Reading a minibinder interface, one swap at a time

The target is a dehydrogenase from Gammaproteobacteria, possibly a single domain of it: MQAYNPRHHTLILLKDFEKTVKQGIPFNQEPLGEDEASFLDQLQRIVAGLEDNQSDVQFEGQTWLSRLFRNYPTIAPIMPREVLWYFGGEALHFMPDEEIEKFQKLEELVAEGHDYLETKIAIFNKKDDNTTEH

The starting binder has 72 residues: SEEQRRTLFKFIKEEKPELSDLKAKVIVKNMEDQFGELKKKEVSEEKLRAAVKAFFSGDLEAKRAVKALLAQ

Structure prediction before any mutation:
């Protein structure tokens, strides 16, 4: 059973997110727009901060996630939800309480020694008739 | 301390009254993790209120300033 590392997992997810968004508009354009360049520069700083285990990276991640959801709402759904959970704070604004409860349960079970992926699938594949509201 | 966590919860609910109790409790934990001095020592209510206001400000410089203030 491999130990779950939330920082490393989030790092992987952010790198995958960067690759994905660079394949499409508006981030695949030459020259890149000023706002788009700034957005990606901030993401690269967050990735570097996670790699270096910098203490204030979560503050910048919270700000950047808010920027994603407010300025790029059609791209925001690509972001894995556990990234929002990792950074927390104002990012919780974009998560319903039911989703937060699932992540809390996931963390509790992983802390007890359960496998992250198996437990996440079990918790998040449960259907709740009321969770389909946007 | 538990009293300090309760004070943070109170100030969070005052700053963002629309937050559910669930979210406010999570934010107490987020603040302790991100303002690590809160795990190490008790600070004044004035500093706790400043920390809550900075946490919700969306301003990186405000957050860094409070982090430095708590380290004093």

The site is mostly helical. At one end, the binder's second helix lies against target Trp85, Leu92 and Ile100, beside the acidic Asp97 and Glu101. At the other, binder helices 2, 4 and 5 gather around target Phe59, near Asp56 and Gln62. All structures and outcomes here are computed, with a model's rating of the interface standing in for an assay. Each design is compared with the parent sequence, the best one so far, and every swap is in the binder.

What does I27M do in helix 2? Prediction: binding is about unchanged, and the parent sequence stays. Methionine rests against target Leu92 just as isoleucine does, which suggests that either nonpolar side chain can fill this spot.

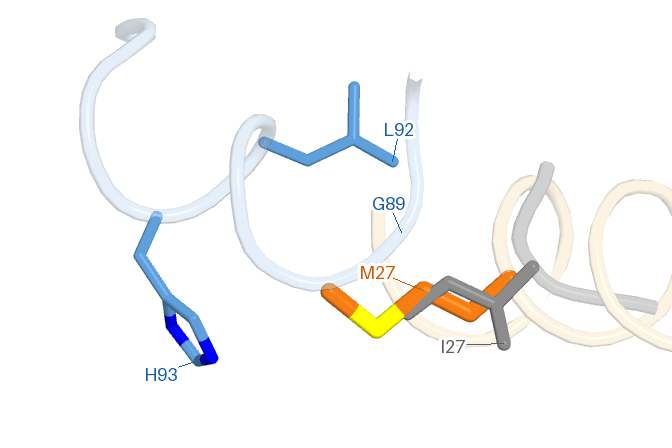
I27M near target Gly89, Leu92 and His93, with the old side chain gray, the new one orange and the target's residues blue. Dashes in these pictures mark polar contacts in a single prediction; the text follows the consensus of the predictions, so the two can differ.

How do L22K in helix 2 and R64M in helix 5 fare together? Prediction: the design comes out behind and is dropped. Lys22 keeps leucine's contacts with target Ile100 and Glu101 and adds a hydrogen bond to Gln104, but leaves Asp97. Met64 still touches target Asp56, though without a charge it cannot form arginine's salt bridge. Either swap could be responsible.

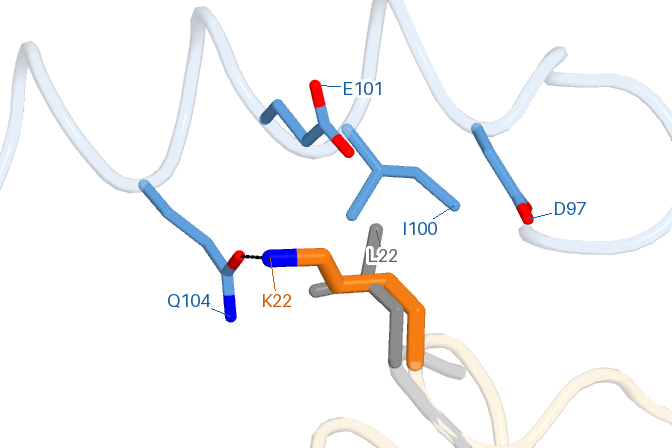
L22K beside target Asp97, Ile100, Glu101 and Gln104.

What about K23L in helix 2 with L60V in helix 5? Prediction: the pair greatly diminishes binding and is discarded. The model cannot place this binder reliably. In the parent sequence, Lys23 forms a salt bridge with target Asp97, hydrogen-bonds to the Met95 backbone and lies along Ile100, while binder Leu60 touches target Phe59. Leucine cannot make lysine's polar bonds and valine has less reach than leucine, but this design cannot separate the two effects.

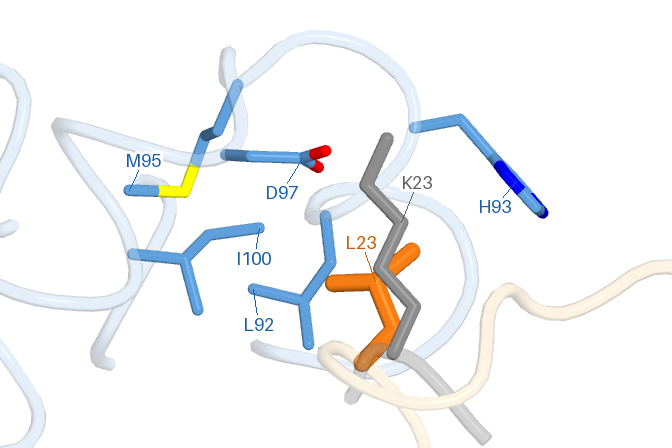
K23L among target Leu92, His93, Met95, Asp97 and Ile100.

What follows from Q34N in helix 2 plus G58R in the loop after helix 4? Prediction: binding improves, and both swaps enter the parent sequence. The shorter Asn34 retains contact with target Gln58 and Phe59 and a hydrogen bond to Gln62, but gives up the bond to the Phe87 backbone. Binder Gly58 has no steady contact, and its replacement sits near target Arg70, a like charge. These contacts do not explain the gain, and neither swap can be credited alone.

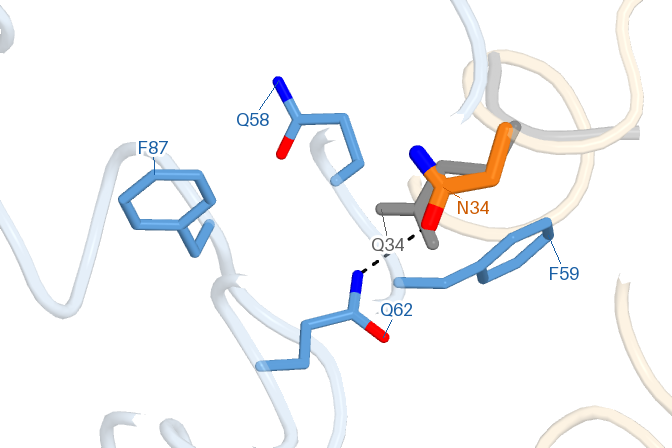
Q34N with target Gln58, Phe59, Gln62 and Phe87.

How does V26L play out in helix 2? Prediction: the effect is strongly negative, so valine stays. Leucine keeps valine's contacts with target Trp85 and Leu92 and also reaches Ile100. However, binder Ile27 leaves target Leu92, and binder Lys67 loses a hydrogen bond to the target's Ser55 backbone. The extra bulk may shift how this particular binder sits.

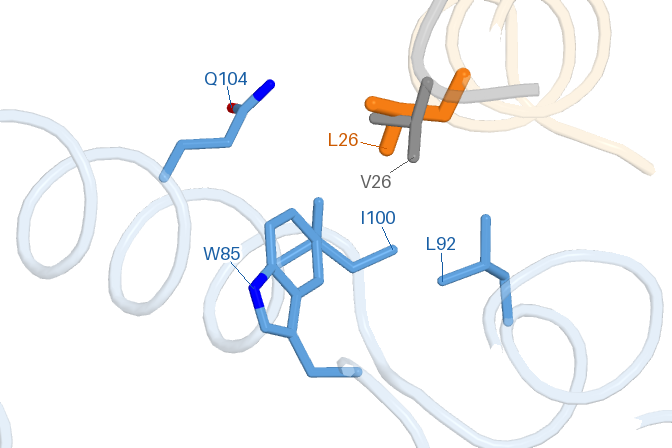
V26L near target Trp85, Leu92, Ile100 and Gln104.

Where does N34K leave the design? Prediction: far behind the parent sequence, which is kept. Lysine still touches target Gln58 and Phe59, but asparagine's hydrogen bond to Gln62 disappears, as does the bond from binder Lys67 to target Ser55. A long, charged side chain may suit this uncharged patch less than a short amide does.

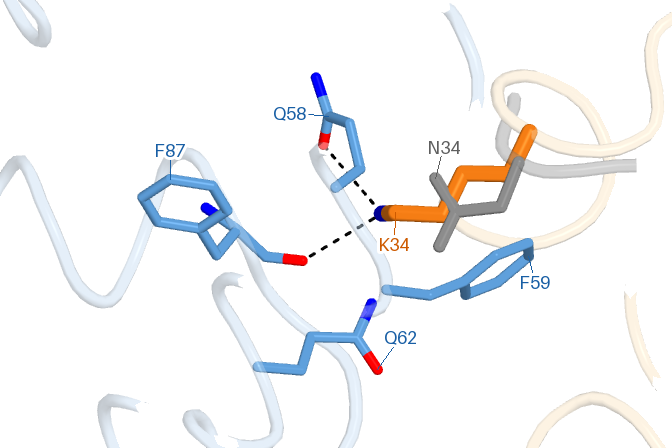
N34K beside target Gln58, Phe59, Gln62 and Phe87.

What happens with two tyrosines in helix 2, K23Y and N34Y? Prediction: binding is severely impaired, and neither is kept. No trustworthy arrangement of the complex emerges. Tyr23 lacks the charge that pairs lysine with target Asp97, and Tyr34 needs more room than asparagine beside target Gln62. Either change, or both, could be the cause.

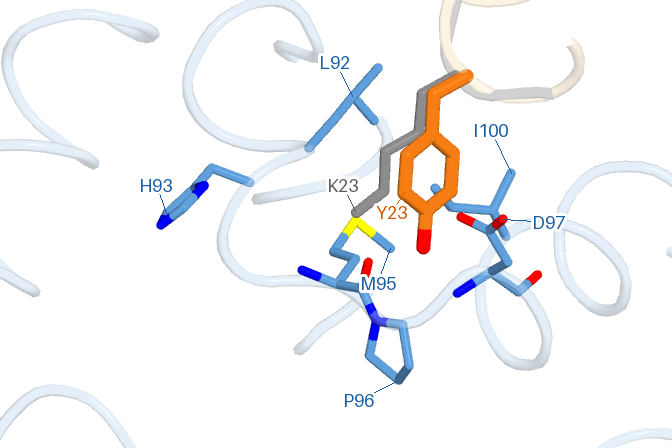
K23Y, laid onto the earlier design's pose, near target Leu92, Met95, Asp97 and Ile100.

What is the effect of K63D in helix 5? Prediction: the design is far inferior by the score and is set aside. Its position on the target is uncertain. Lysine lies against target Phe59, whereas aspartate offers an aromatic ring little nonpolar surface. It also brings negative charge toward an acidic face, which probably adds to the cost.

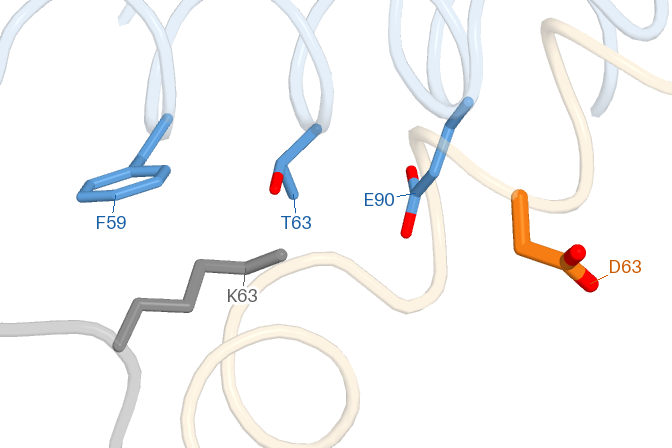
K63D, laid onto the earlier design's pose, by target Phe59, Thr63 and Glu90.

What does R6K do in helix 1? Prediction: essentially no change, so the parent sequence stands. Neither side chain touches the target steadily, and both are positive. A salt bridge appears between binder Arg58 and target Glu90, with no clear benefit.

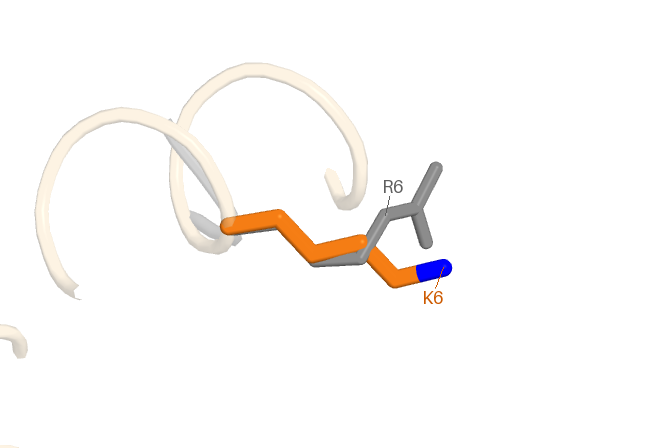
R6K, with no target residue close enough to be drawn.

How does F55Y fare in helix 4? Prediction: it diminishes binding and is not adopted. Phenylalanine touches target Phe59 and Gly89. Tyrosine stays by Gly89 and hydrogen-bonds to its backbone, but leaves Phe59. Binder Asn30 loses its own bond to that backbone, and binder Val26 parts from target Leu92. The added hydroxyl seems to displace an existing partner, so a new hydrogen bond need not be a net gain.

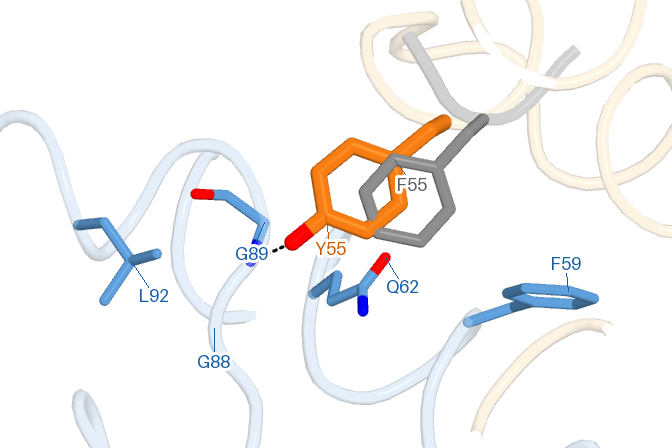
F55Y among target Phe59, Gln62, Gly88, Gly89 and Leu92.

What comes of K63F in helix 5? Prediction: the effect is positive, and Phe63 joins the parent sequence. Like lysine it meets target Phe59, and it also touches Asp56. A broad ring plausibly covers this surface better than a flexible chain. Elsewhere, binder Lys23 gains contact with target Leu92, and binder Ile27 with target Gly89. Binder Asn34 trades its earlier contacts for a hydrogen bond to the target's Phe59 backbone, so its bond to Gln62 appears dispensable.

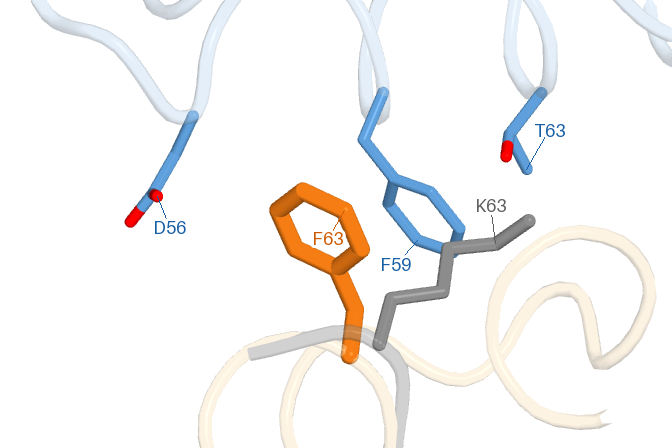
K63F against target Asp56, Phe59 and Thr63.

What does V26L do with binder Phe63 in place? Prediction: it comes out about level, and valine remains. Both side chains touch target Trp85 and Leu92. Binder Ile27 again leaves Leu92, while binder Phe56 gains contact with target Glu90. The contacts do not settle why the earlier penalty vanishes, but the cost of a swap evidently can depend on the surrounding sequence.

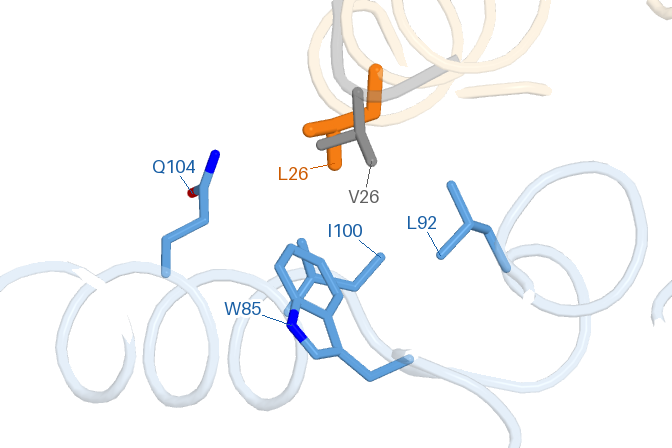
V26L with target Trp85, Leu92, Ile100 and Gln104.

And F63M in helix 5? Prediction: binding is sharply diminished, so phenylalanine stays. Methionine reaches target Phe59 but not Asp56. Binder Phe55 also loses a backbone hydrogen bond to target Gln62, and binder Arg58 draws away from target Thr63 and Glu90. Set beside lysine and aspartate, this suggests that the ring's shape matters beyond being nonpolar.

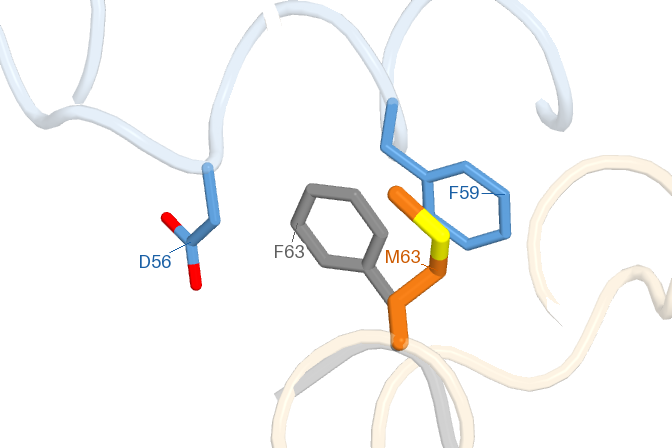
F63M next to target Asp56 and Phe59.

What does Q4N change in helix 1? Prediction: the design is superior by the score and becomes the parent sequence. Neither amide has a steady target contact. Binder Phe56 gains contact with target Glu90, and binder Asn34 loses its bond to the target's Phe59 backbone. Any effect is presumably indirect, and the contacts offer no clear cause.

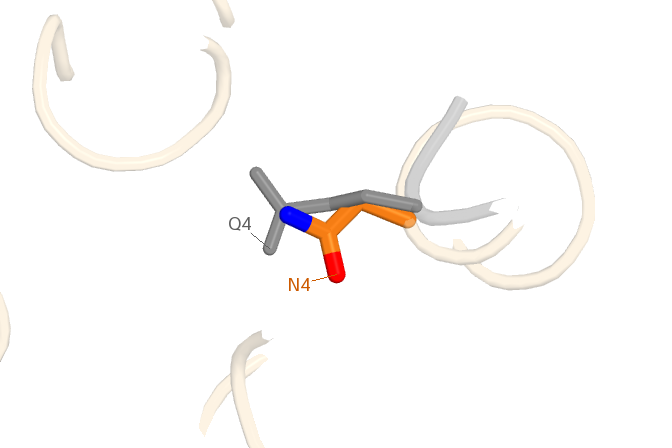
Q4N, with no target residue near enough to be shown.

How about L60P in helix 5? Prediction: it comes out far behind and is dropped. Leucine now spans target Asp56, Phe59 and Glu60, whereas proline only grazes Phe59. Binder Phe55 loses its backbone bond to target Gln62, and binder Phe56 leaves target Glu90. Proline has little reach and no backbone NH, so it may both uncover the target and distort the helix.

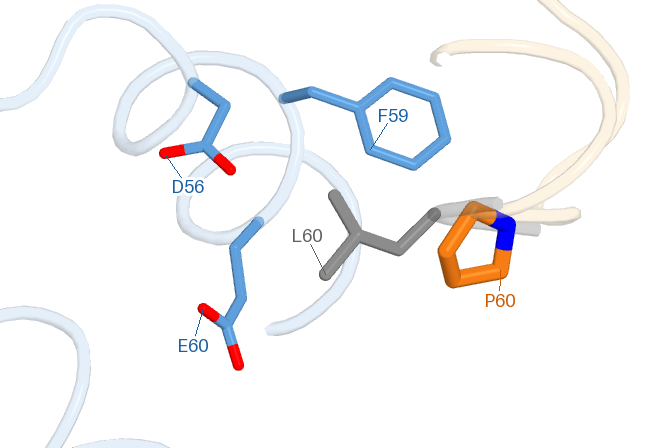
L60P beside target Asp56, Phe59 and Glu60.

What does K23L do on its own in helix 2? Prediction: it greatly impairs binding, and lysine is retained. The model again finds no dependable placement. Lysine's stem lies against target Leu92 and Ile100 while its charged tip bonds to Asp97 and the Met95 backbone. Leucine supplies only the nonpolar part, which points to the tip as an anchor and fits the tyrosine result too.

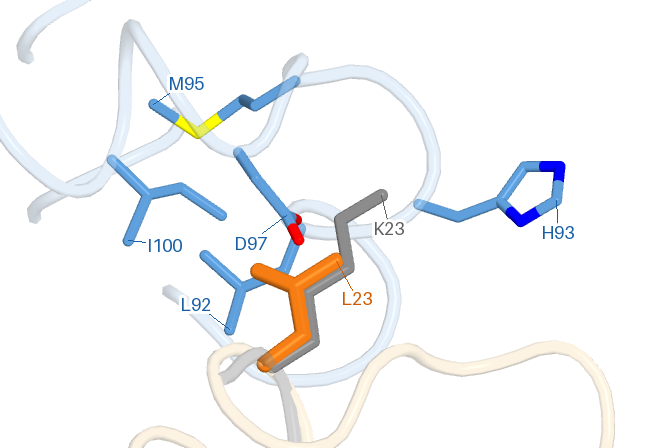
K23L, laid onto the earlier design's pose, among target Leu92, Met95, Asp97 and Ile100.

The best design overall carries Q4N, Q34N, G58R and K63F. It comes out far ahead of the start in the prediction, with a confidently modelled interface: SEENRRTLFKFIKEEKPELSDLKAKVIVKNMEDNFGELKKKEVSEEKLRAAVKAFFSRDLEAFRAVKALLAQ

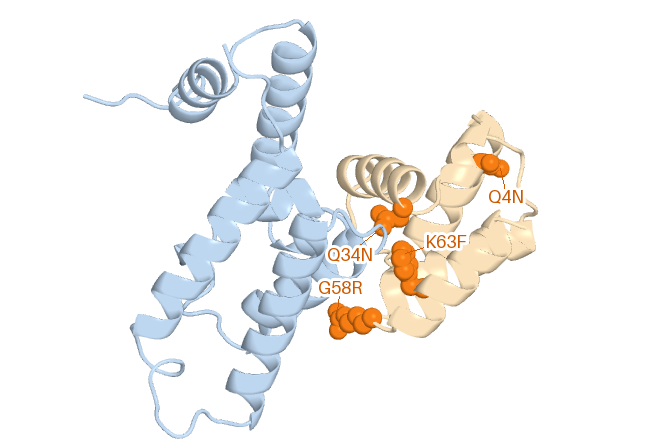
The whole final complex, with the target pale blue, the binder pale orange and the side chains that differ from the start as orange spheres.

The predictions favor a binder that holds both ends of the site. At one end, they favor lysine at binder position 23, bonded to target Asp97 and the Met95 backbone. Around it, binder Leu22, Val26 and Ile27 cover target Trp85, Leu92 and Ile100, with methionine tolerated at 27. In the middle, binder Asn30 hydrogen-bonds to the target's Gly89 backbone, beside binder Phe55.

At the other end, they favor an aromatic ring at binder position 63 and leucine at 60, both against target Phe59 and Asp56. Binder Arg64 and Arg58 form salt bridges with target Asp56 and Glu90 respectively, though neither is tested alone. On the binder, the predictions argue against losing the charge at 23, against lysine at 34, tyrosine at 55, proline at 60, and aspartate or methionine at 63. Leucine at 26 is neutral at best.